# Shaping a minibinder against a dienelactone hydrolase domain

A cysteine lies among the loops of this site, in the company of hydrophobic side chains, histidines, an aspartate and an arginine. It belongs to the target, a bacterial dienelactone hydrolase domain-containing protein.

Target sequence: MRIMLPSGTEAEIAEPSDSDDASTMGLVITPDIFGLRPLFDDMVARLSSVWSMTVIAVEPFPGLDLGSDVEPRMAAMSGLDDATHLRDLEEAADATGCDRVGLLGFCMGGMYCFKSARSDRFARIASFYGMIRLPDAWKGPGQGEPLEHLAAGHPDRVLAIIGGLDPYTPPDDVVTLEAAGVNVVQYPDAEHGFAHAPERPAHRPEDAADAFRRAHTWLTT

Starting 64-residue minibinder: MPEPGPDAKPVPFSVESLDGSRTPRTAYVDNTPEGIERLTRLLRNFPPFLSPADFEAAIEEARR

Here is the predicted structure of the unmutated complex.
Amino acid sequence: MRIMLPSGTEAEIAEPSDSDDASTMGLVITPDIFGLRPLFDDMVARLSSVWSMTVIAVEPFPGLDLGSDVEPRMAAMSGLDDATHLRDLEEAADATGCDRVGLLGFCMGGMYCFKSARSDRFARIASFYGMIRLPDAWKGPGQGEPLEHLAAGHPDRVLAIIGGLDPYTPPDDVVTLEAAGVNVVQYPDAEHGFAHAPERPAHRPEDAADAFRRAHTWLTT
Amino acid sequence: MPEPGPDAKPVPFSVESLDGSRTPRTAYVDNTPEGIERLTRLLRNFPPFLSPADFEAAIEEARR
Repeated sequence: MRIMLPSGTEAEIAEPSDSDDASTMGLVITPDIFGLRPLFDDMVARLSSVWSMTVIAVEPFPGLDLGSDVEPRMAAMSGLDDATHLRDLEEAADATGCDRVGLLGFCMGGMYCFKSARSDRFARIASFYGMIRLPDAWKGPGQGEPLEHLAAGHPDRVLAIIGGLDPYTPPDDVVTLEAAGVNVVQYPDAEHGFAHAPERPAHRPEDAADAFRRAHTWLTT
Repeated sequence: MPEPGPDAKPVPFSVESLDGSRTPRTAYVDNTPEGIERLTRLLRNFPPFLSPADFEAAIEEARR
């Protein structure tokens, strides 16, 4: 169901059919660079049902109609602000009505998982193939380095799921991420985007199923 | 952006939008370790628009 956060940012929310509020966990999803779309609507509904959580995904480009093309989305990256996006994720956590809330994110959203380790709001965080260092073209006055946010927060709350063949998370960056105190699971045969976009050539069904199982265990313990 | 050197090589690559349409691009790359490093940083701007296979193909072409 589409809702508006107090900030005015759009989100997609689903609740499990038998929610006992006192025992229900919440989950915030920070999407990839393409934002809210049927892929994330389906993920929200499925994880809410299968994981018995109130699940909410947040639009990363509030108030913008960027379409499906590369150039508008690339041009928007330098204008994003870390503090604004973290506020939206915290508002989404509160919109679940749950005391315990986890965070899950993919690609660009995986980078924001690292940045959101700065917040006390998320009990545990699962990052799928998140950028460990800010790409040069994404730099802007509101865009900080993920490693700086981790150092100021709770890197021990983070599980990073990383493909061993992913050129966007090079081995030196993964070593640095581990040294920062983040928990890392690597899939040696997996590329970038192997787990959340089943129609893409990089998708690896068995690794994806295992990665989601590990993320679920991480988020619930 | 640094100006390419006199021996800079054109290296083609394509970025892909959500609907699968592809847009060609060209990077101009010096055949040196520094040129390869600059190309690598350039290509890292494009997740998820540039597939890992196309990323690596561009690097391999630059090294030829």

The structures here are modelled, so every effect on binding is a prediction rather than a measurement.

That cysteine is target C107, and the binder approaches it with a loop spanning F46 to L50. The binder's first and second helices flank this loop, while its first strand lies against target D69 and V70. Each candidate mutates the running best, initially the starting design, and is compared with it.

1. Q: What does P48E do in the binder's central loop? A: It is predicted to bind better. Proline rests against target I33, F34 and C107, with a backbone hydrogen bond to R200. Glutamate keeps that packing and engages R200 through a salt bridge, while binder F46 gains a backbone hydrogen bond to target Y168. These gains probably outweigh the nearby negative charge of target D32. P48E joins the running best.

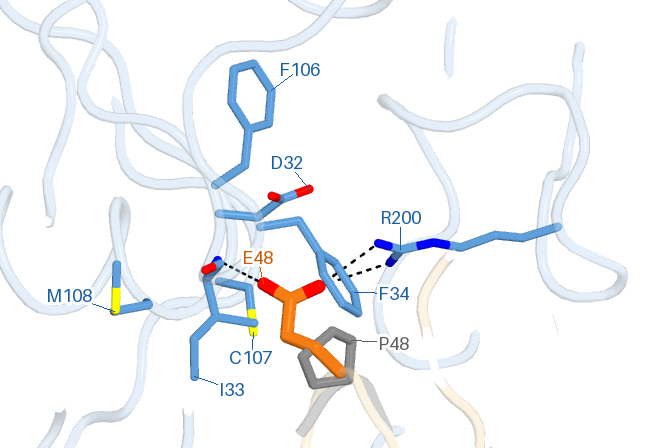
P48E, with the old side chain gray, the new one orange, and target residues including D32, C107 and R200 blue. These views use one predicted model apiece and draw its polar contacts as dashes; the description keeps to bonds found in a majority of the models.

2. Q: How does S17N fare in the first strand? A: Predicted affinity is about the same. Both residues touch target D69, and asparagine adds a hydrogen bond to the target V70 backbone without evident benefit. Serine stays.

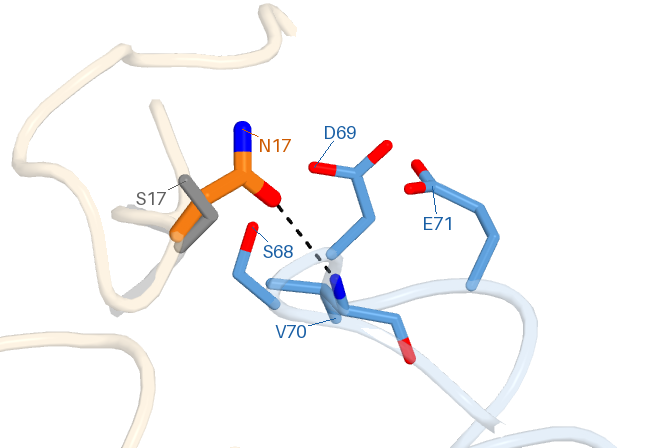
S17N beside target S68, D69, V70 and E71.

3. Q: What about L18Y, in the loop after that strand? A: It comes out far behind in the prediction. Leucine nestles against target F34, R37 and S68, and its backbone hydrogen-bonds to that of S68. The tyrosine variant cannot be placed reliably on the target, perhaps because the ring needs too much room. Leucine stays.

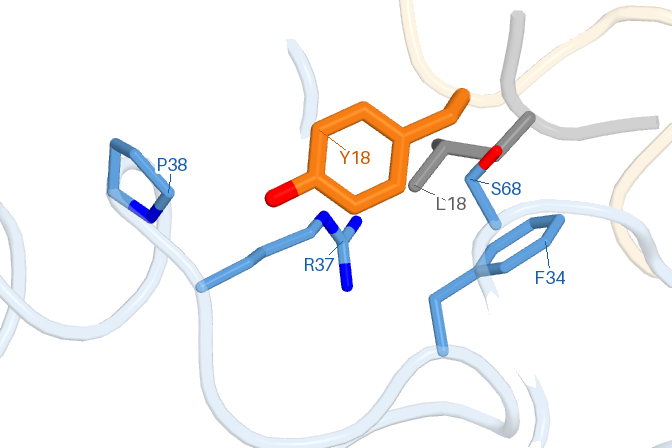
L18Y with target F34, R37, P38 and S68.

4. Q: Does R41S, in the first helix, change the picture? A: By the score, it is roughly a tie. Arginine forms a salt bridge with target D136 but sits near the positive K139. Serine hydrogen-bonds to D136 instead, so losing both attraction and repulsion may balance out. The running best keeps arginine.

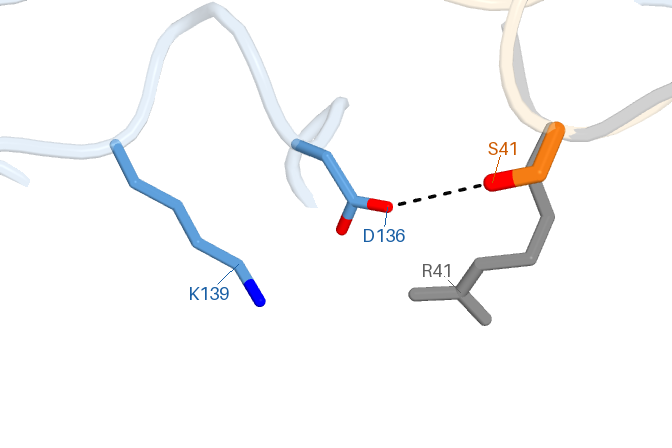
R41S near target D136 and K139.

5. Q: What follows from V15L in the first strand? A: The modelled interface improves. Valine and leucine both lean on target V70, so no new partner explains the gain, though the longer side chain may fit more snugly. V15L is carried forward alongside P48E.

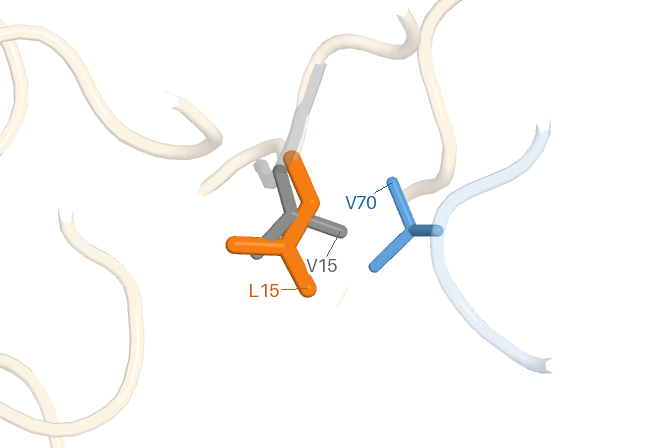
V15L next to target V70.

6. Q: How does L15Y in the strand combine with E48V and F49I in the central loop? A: Predicted affinity is much lower, and no dependable binding arrangement emerges. Valine cannot form the salt bridge to target R200, and isoleucine lacks the ring that meets target I33, F34, V70 and M74. Tyrosine also adds bulk by V70. Any of these could contribute, and none is kept.

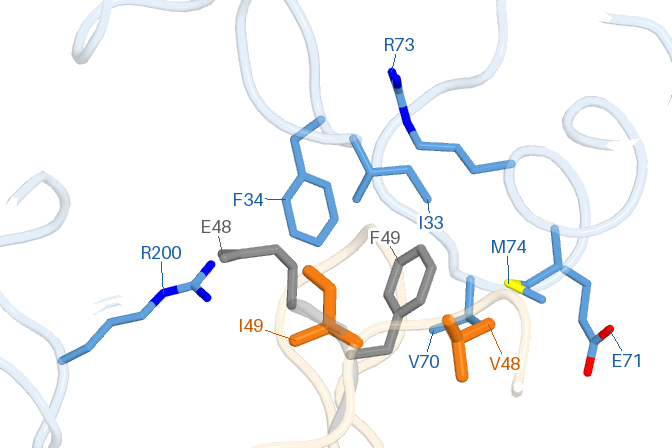
E48V and F49I overlaid on the running best's pose, with target I33, F34, M74 and R200.

7. Q: What happens with N45S in the first helix? A: The candidate is far inferior by the score. Asparagine hydrogen-bonds to the backbones of target D136 and A137. Serine preserves the contacts with target A137 and W138 but loses the D136 bond, which suggests that asparagine's reach matters. N45 remains.

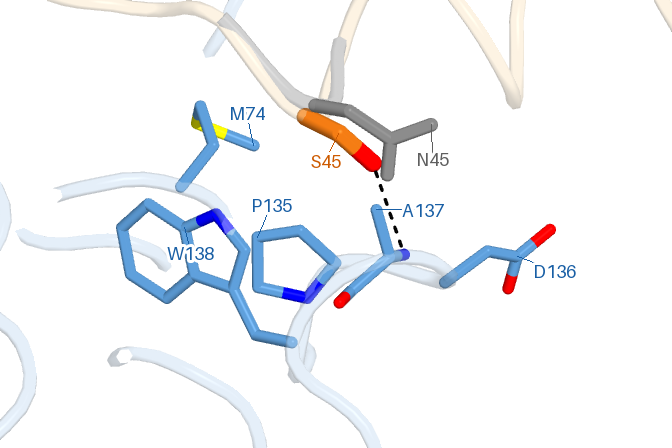
N45S alongside target D136, A137 and W138.

8. Q: Where does the loop mutation L18I land? A: It draws about level in the prediction. Isoleucine still touches target F34 and S68, but gives up R37 and the backbone bond to S68, and binder S17 loses contact with target D69. The contacts do not explain why this costs so little. Leucine is retained.

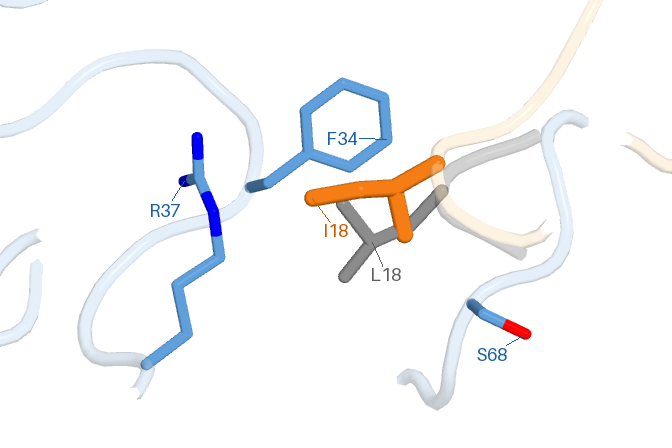
L18I with target F34, R37 and S68.

9. Q: What comes of E16M in the first strand, with R41W and L43G in the first helix? A: This candidate is predicted to bind far worse, and its placement is uncertain. Binder E16 and L43 only graze the target, whereas R41 pairs with target D136. Since serine is tolerated at 41, losing that salt bridge seems an insufficient explanation. Tryptophan might crowd the site or glycine loosen the helix, but the effects cannot be separated. All are dropped.

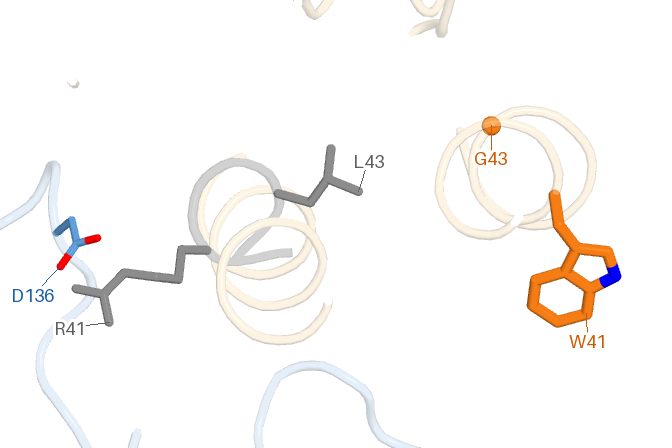
R41W and L43G overlaid on the running best's pose, with target D136.

10. Q: How does the strand respond to S17A? A: Predicted affinity falls sharply. Serine lies against target D69, while the alanine variant has no trustworthy placement. Asparagine is tolerated here, so a polar side chain may be important, although serine's contacts do not show why. S17 stays.

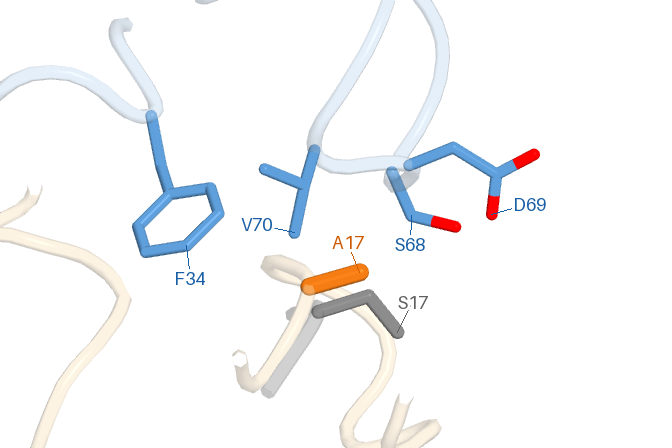
S17A overlaid on the running best's pose, near target S68, D69 and V70.

11. Q: What is the effect of R44V in the first helix? A: The modelled interface deteriorates. Arginine hydrogen-bonds to the target P167 backbone and stretches along Y168 and P170. Valine merely brushes this region, probably because it is too short, and a new hydrogen bond from binder E48 to target H192 apparently cannot compensate. Arginine is kept.

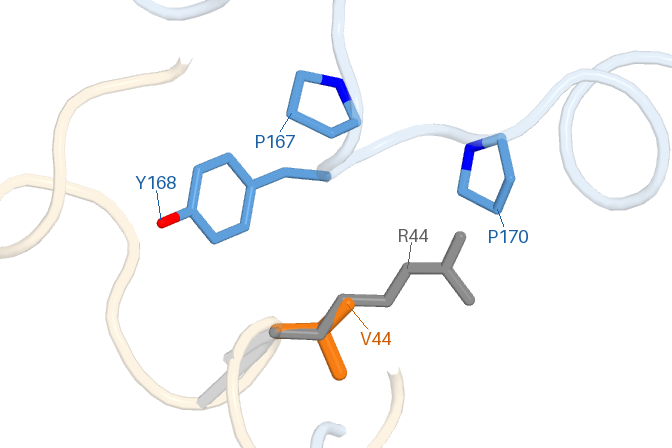
R44V beside target P167, Y168 and P170.

12. Q: What if E48P in the loop accompanies P52H and F55I in the second helix? A: The combination trails far behind in the prediction, with no reliable bound structure. E48P undoes an earlier gain and removes the salt bridge to target R200. The other mutations replace P52, which meets target P167, E191 and H192, and F55, which covers target P167 and Y168. Each mutation's share is unknown, and the running best stands.

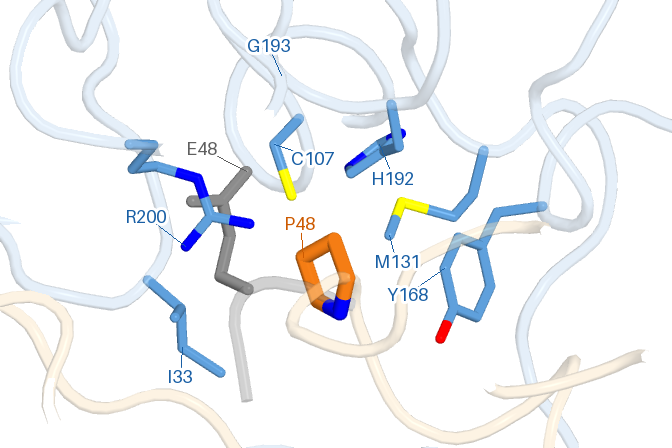
E48P among target I33, C107, Y168, H192 and R200.

13. Q: How do R25M in the second strand, E48M in the loop and P52R in the second helix fare together? A: They come out ahead in the prediction. M25 gives up a salt bridge to target E71 and finds no lasting partner. M48 fits against target D32, I33, F34, C107, H196 and R200, exchanging the R200 salt bridge for a backbone hydrogen bond. A flexible, neutral chain may fill this pocket without repelling D32. R52 keeps target P167 and E191 and trades H192 for L165. No single mutation can take the credit, and all enter the running best.

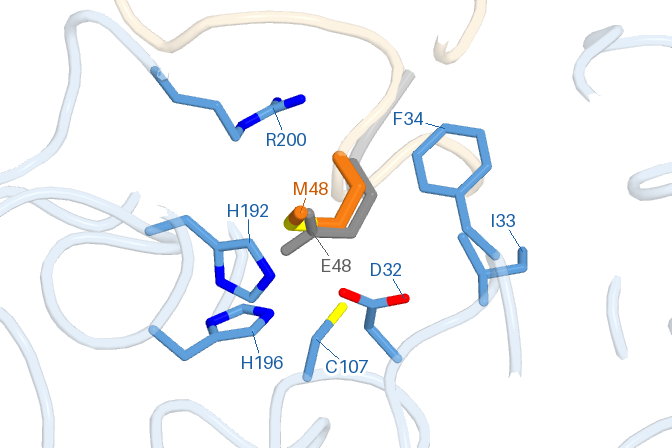
E48M among target D32, I33, F34, C107, H196 and R200.

14. Q: What do L15F, R41E and M48E do across strand, helix and loop? A: The modelled interface deteriorates badly. F15 still touches target V70, but E41 replaces the salt bridge to target D136 with like charges. E48 again sits near target D32, this time without the R200 salt bridge or F34 contact. Repulsion is a plausible contributor, though no mutation is isolated and glutamate at 48 helps in candidate 1. The set is discarded.

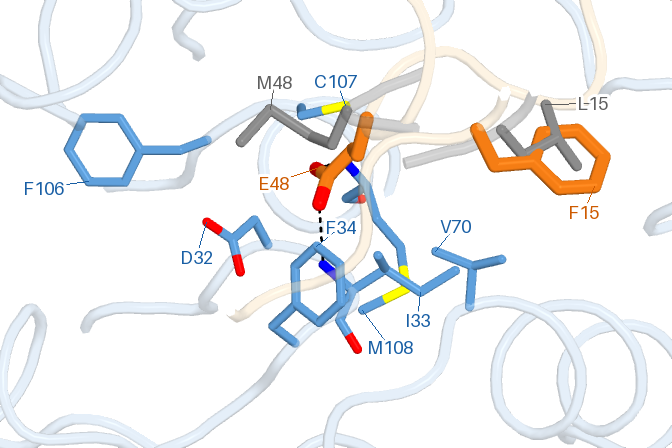
M48E and L15F with target D32, I33, F34, V70 and C107.

15. Q: What does L50R do in the central loop? A: It is predicted to bind much worse. Leucine hydrogen-bonds to target Y168 through its backbone, which arginine could also do, yet the variant has no convincing placement. That contact leaves the loss unexplained; perhaps leucine supports the loop's shape. L50 stays.

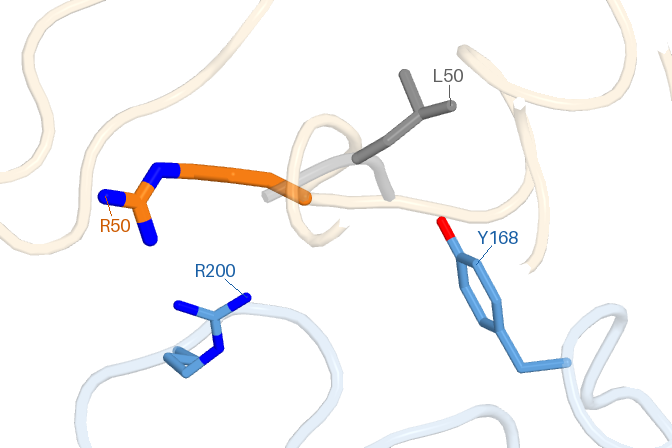
L50R overlaid on the running best's pose, with target Y168 and R200.

The overall best is candidate 13, which differs from the start by V15L, R25M, P48M and P52R. It is predicted to bind far better than the start, and its interface is modelled with confidence.

Final sequence: MPEPGPDAKPVPFSLESLDGSRTPMTAYVDNTPEGIERLTRLLRNFPMFLSRADFEAAIEEARR

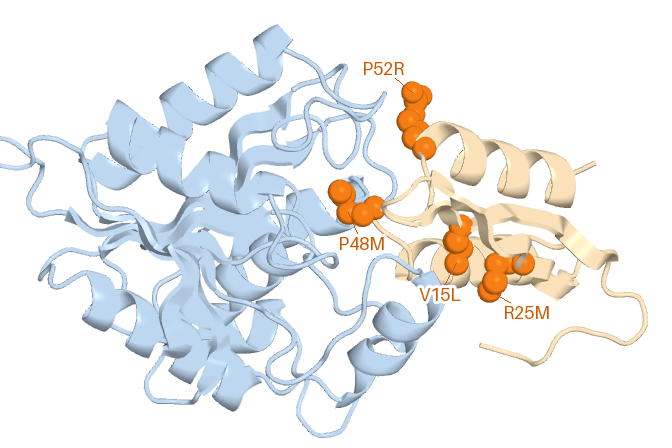
The final complex, with the target pale blue, the binder pale orange and side chains that differ from the start as orange spheres.

The predictions favor a largely hydrophobic central loop. Binder P47 meets target C107, M131, W138, Y168 and H192, while F49 covers target I33, F34, V70 and M74. At binder position 48, they favor a long side chain: glutamate when it pairs with target R200, or methionine together with M25 and R52.

Around that loop, they favor binder R44 and N45 reaching the target backbone, leucine at 15, a polar residue at 17, and leucine or isoleucine at 18. Position 41 accepts arginine or serine. They argue against shortening 44 or 45, alanine at 17, tyrosine at 18 and arginine at 50. More tentatively, they discourage unpaired acidic side chains beside target D32 or D136.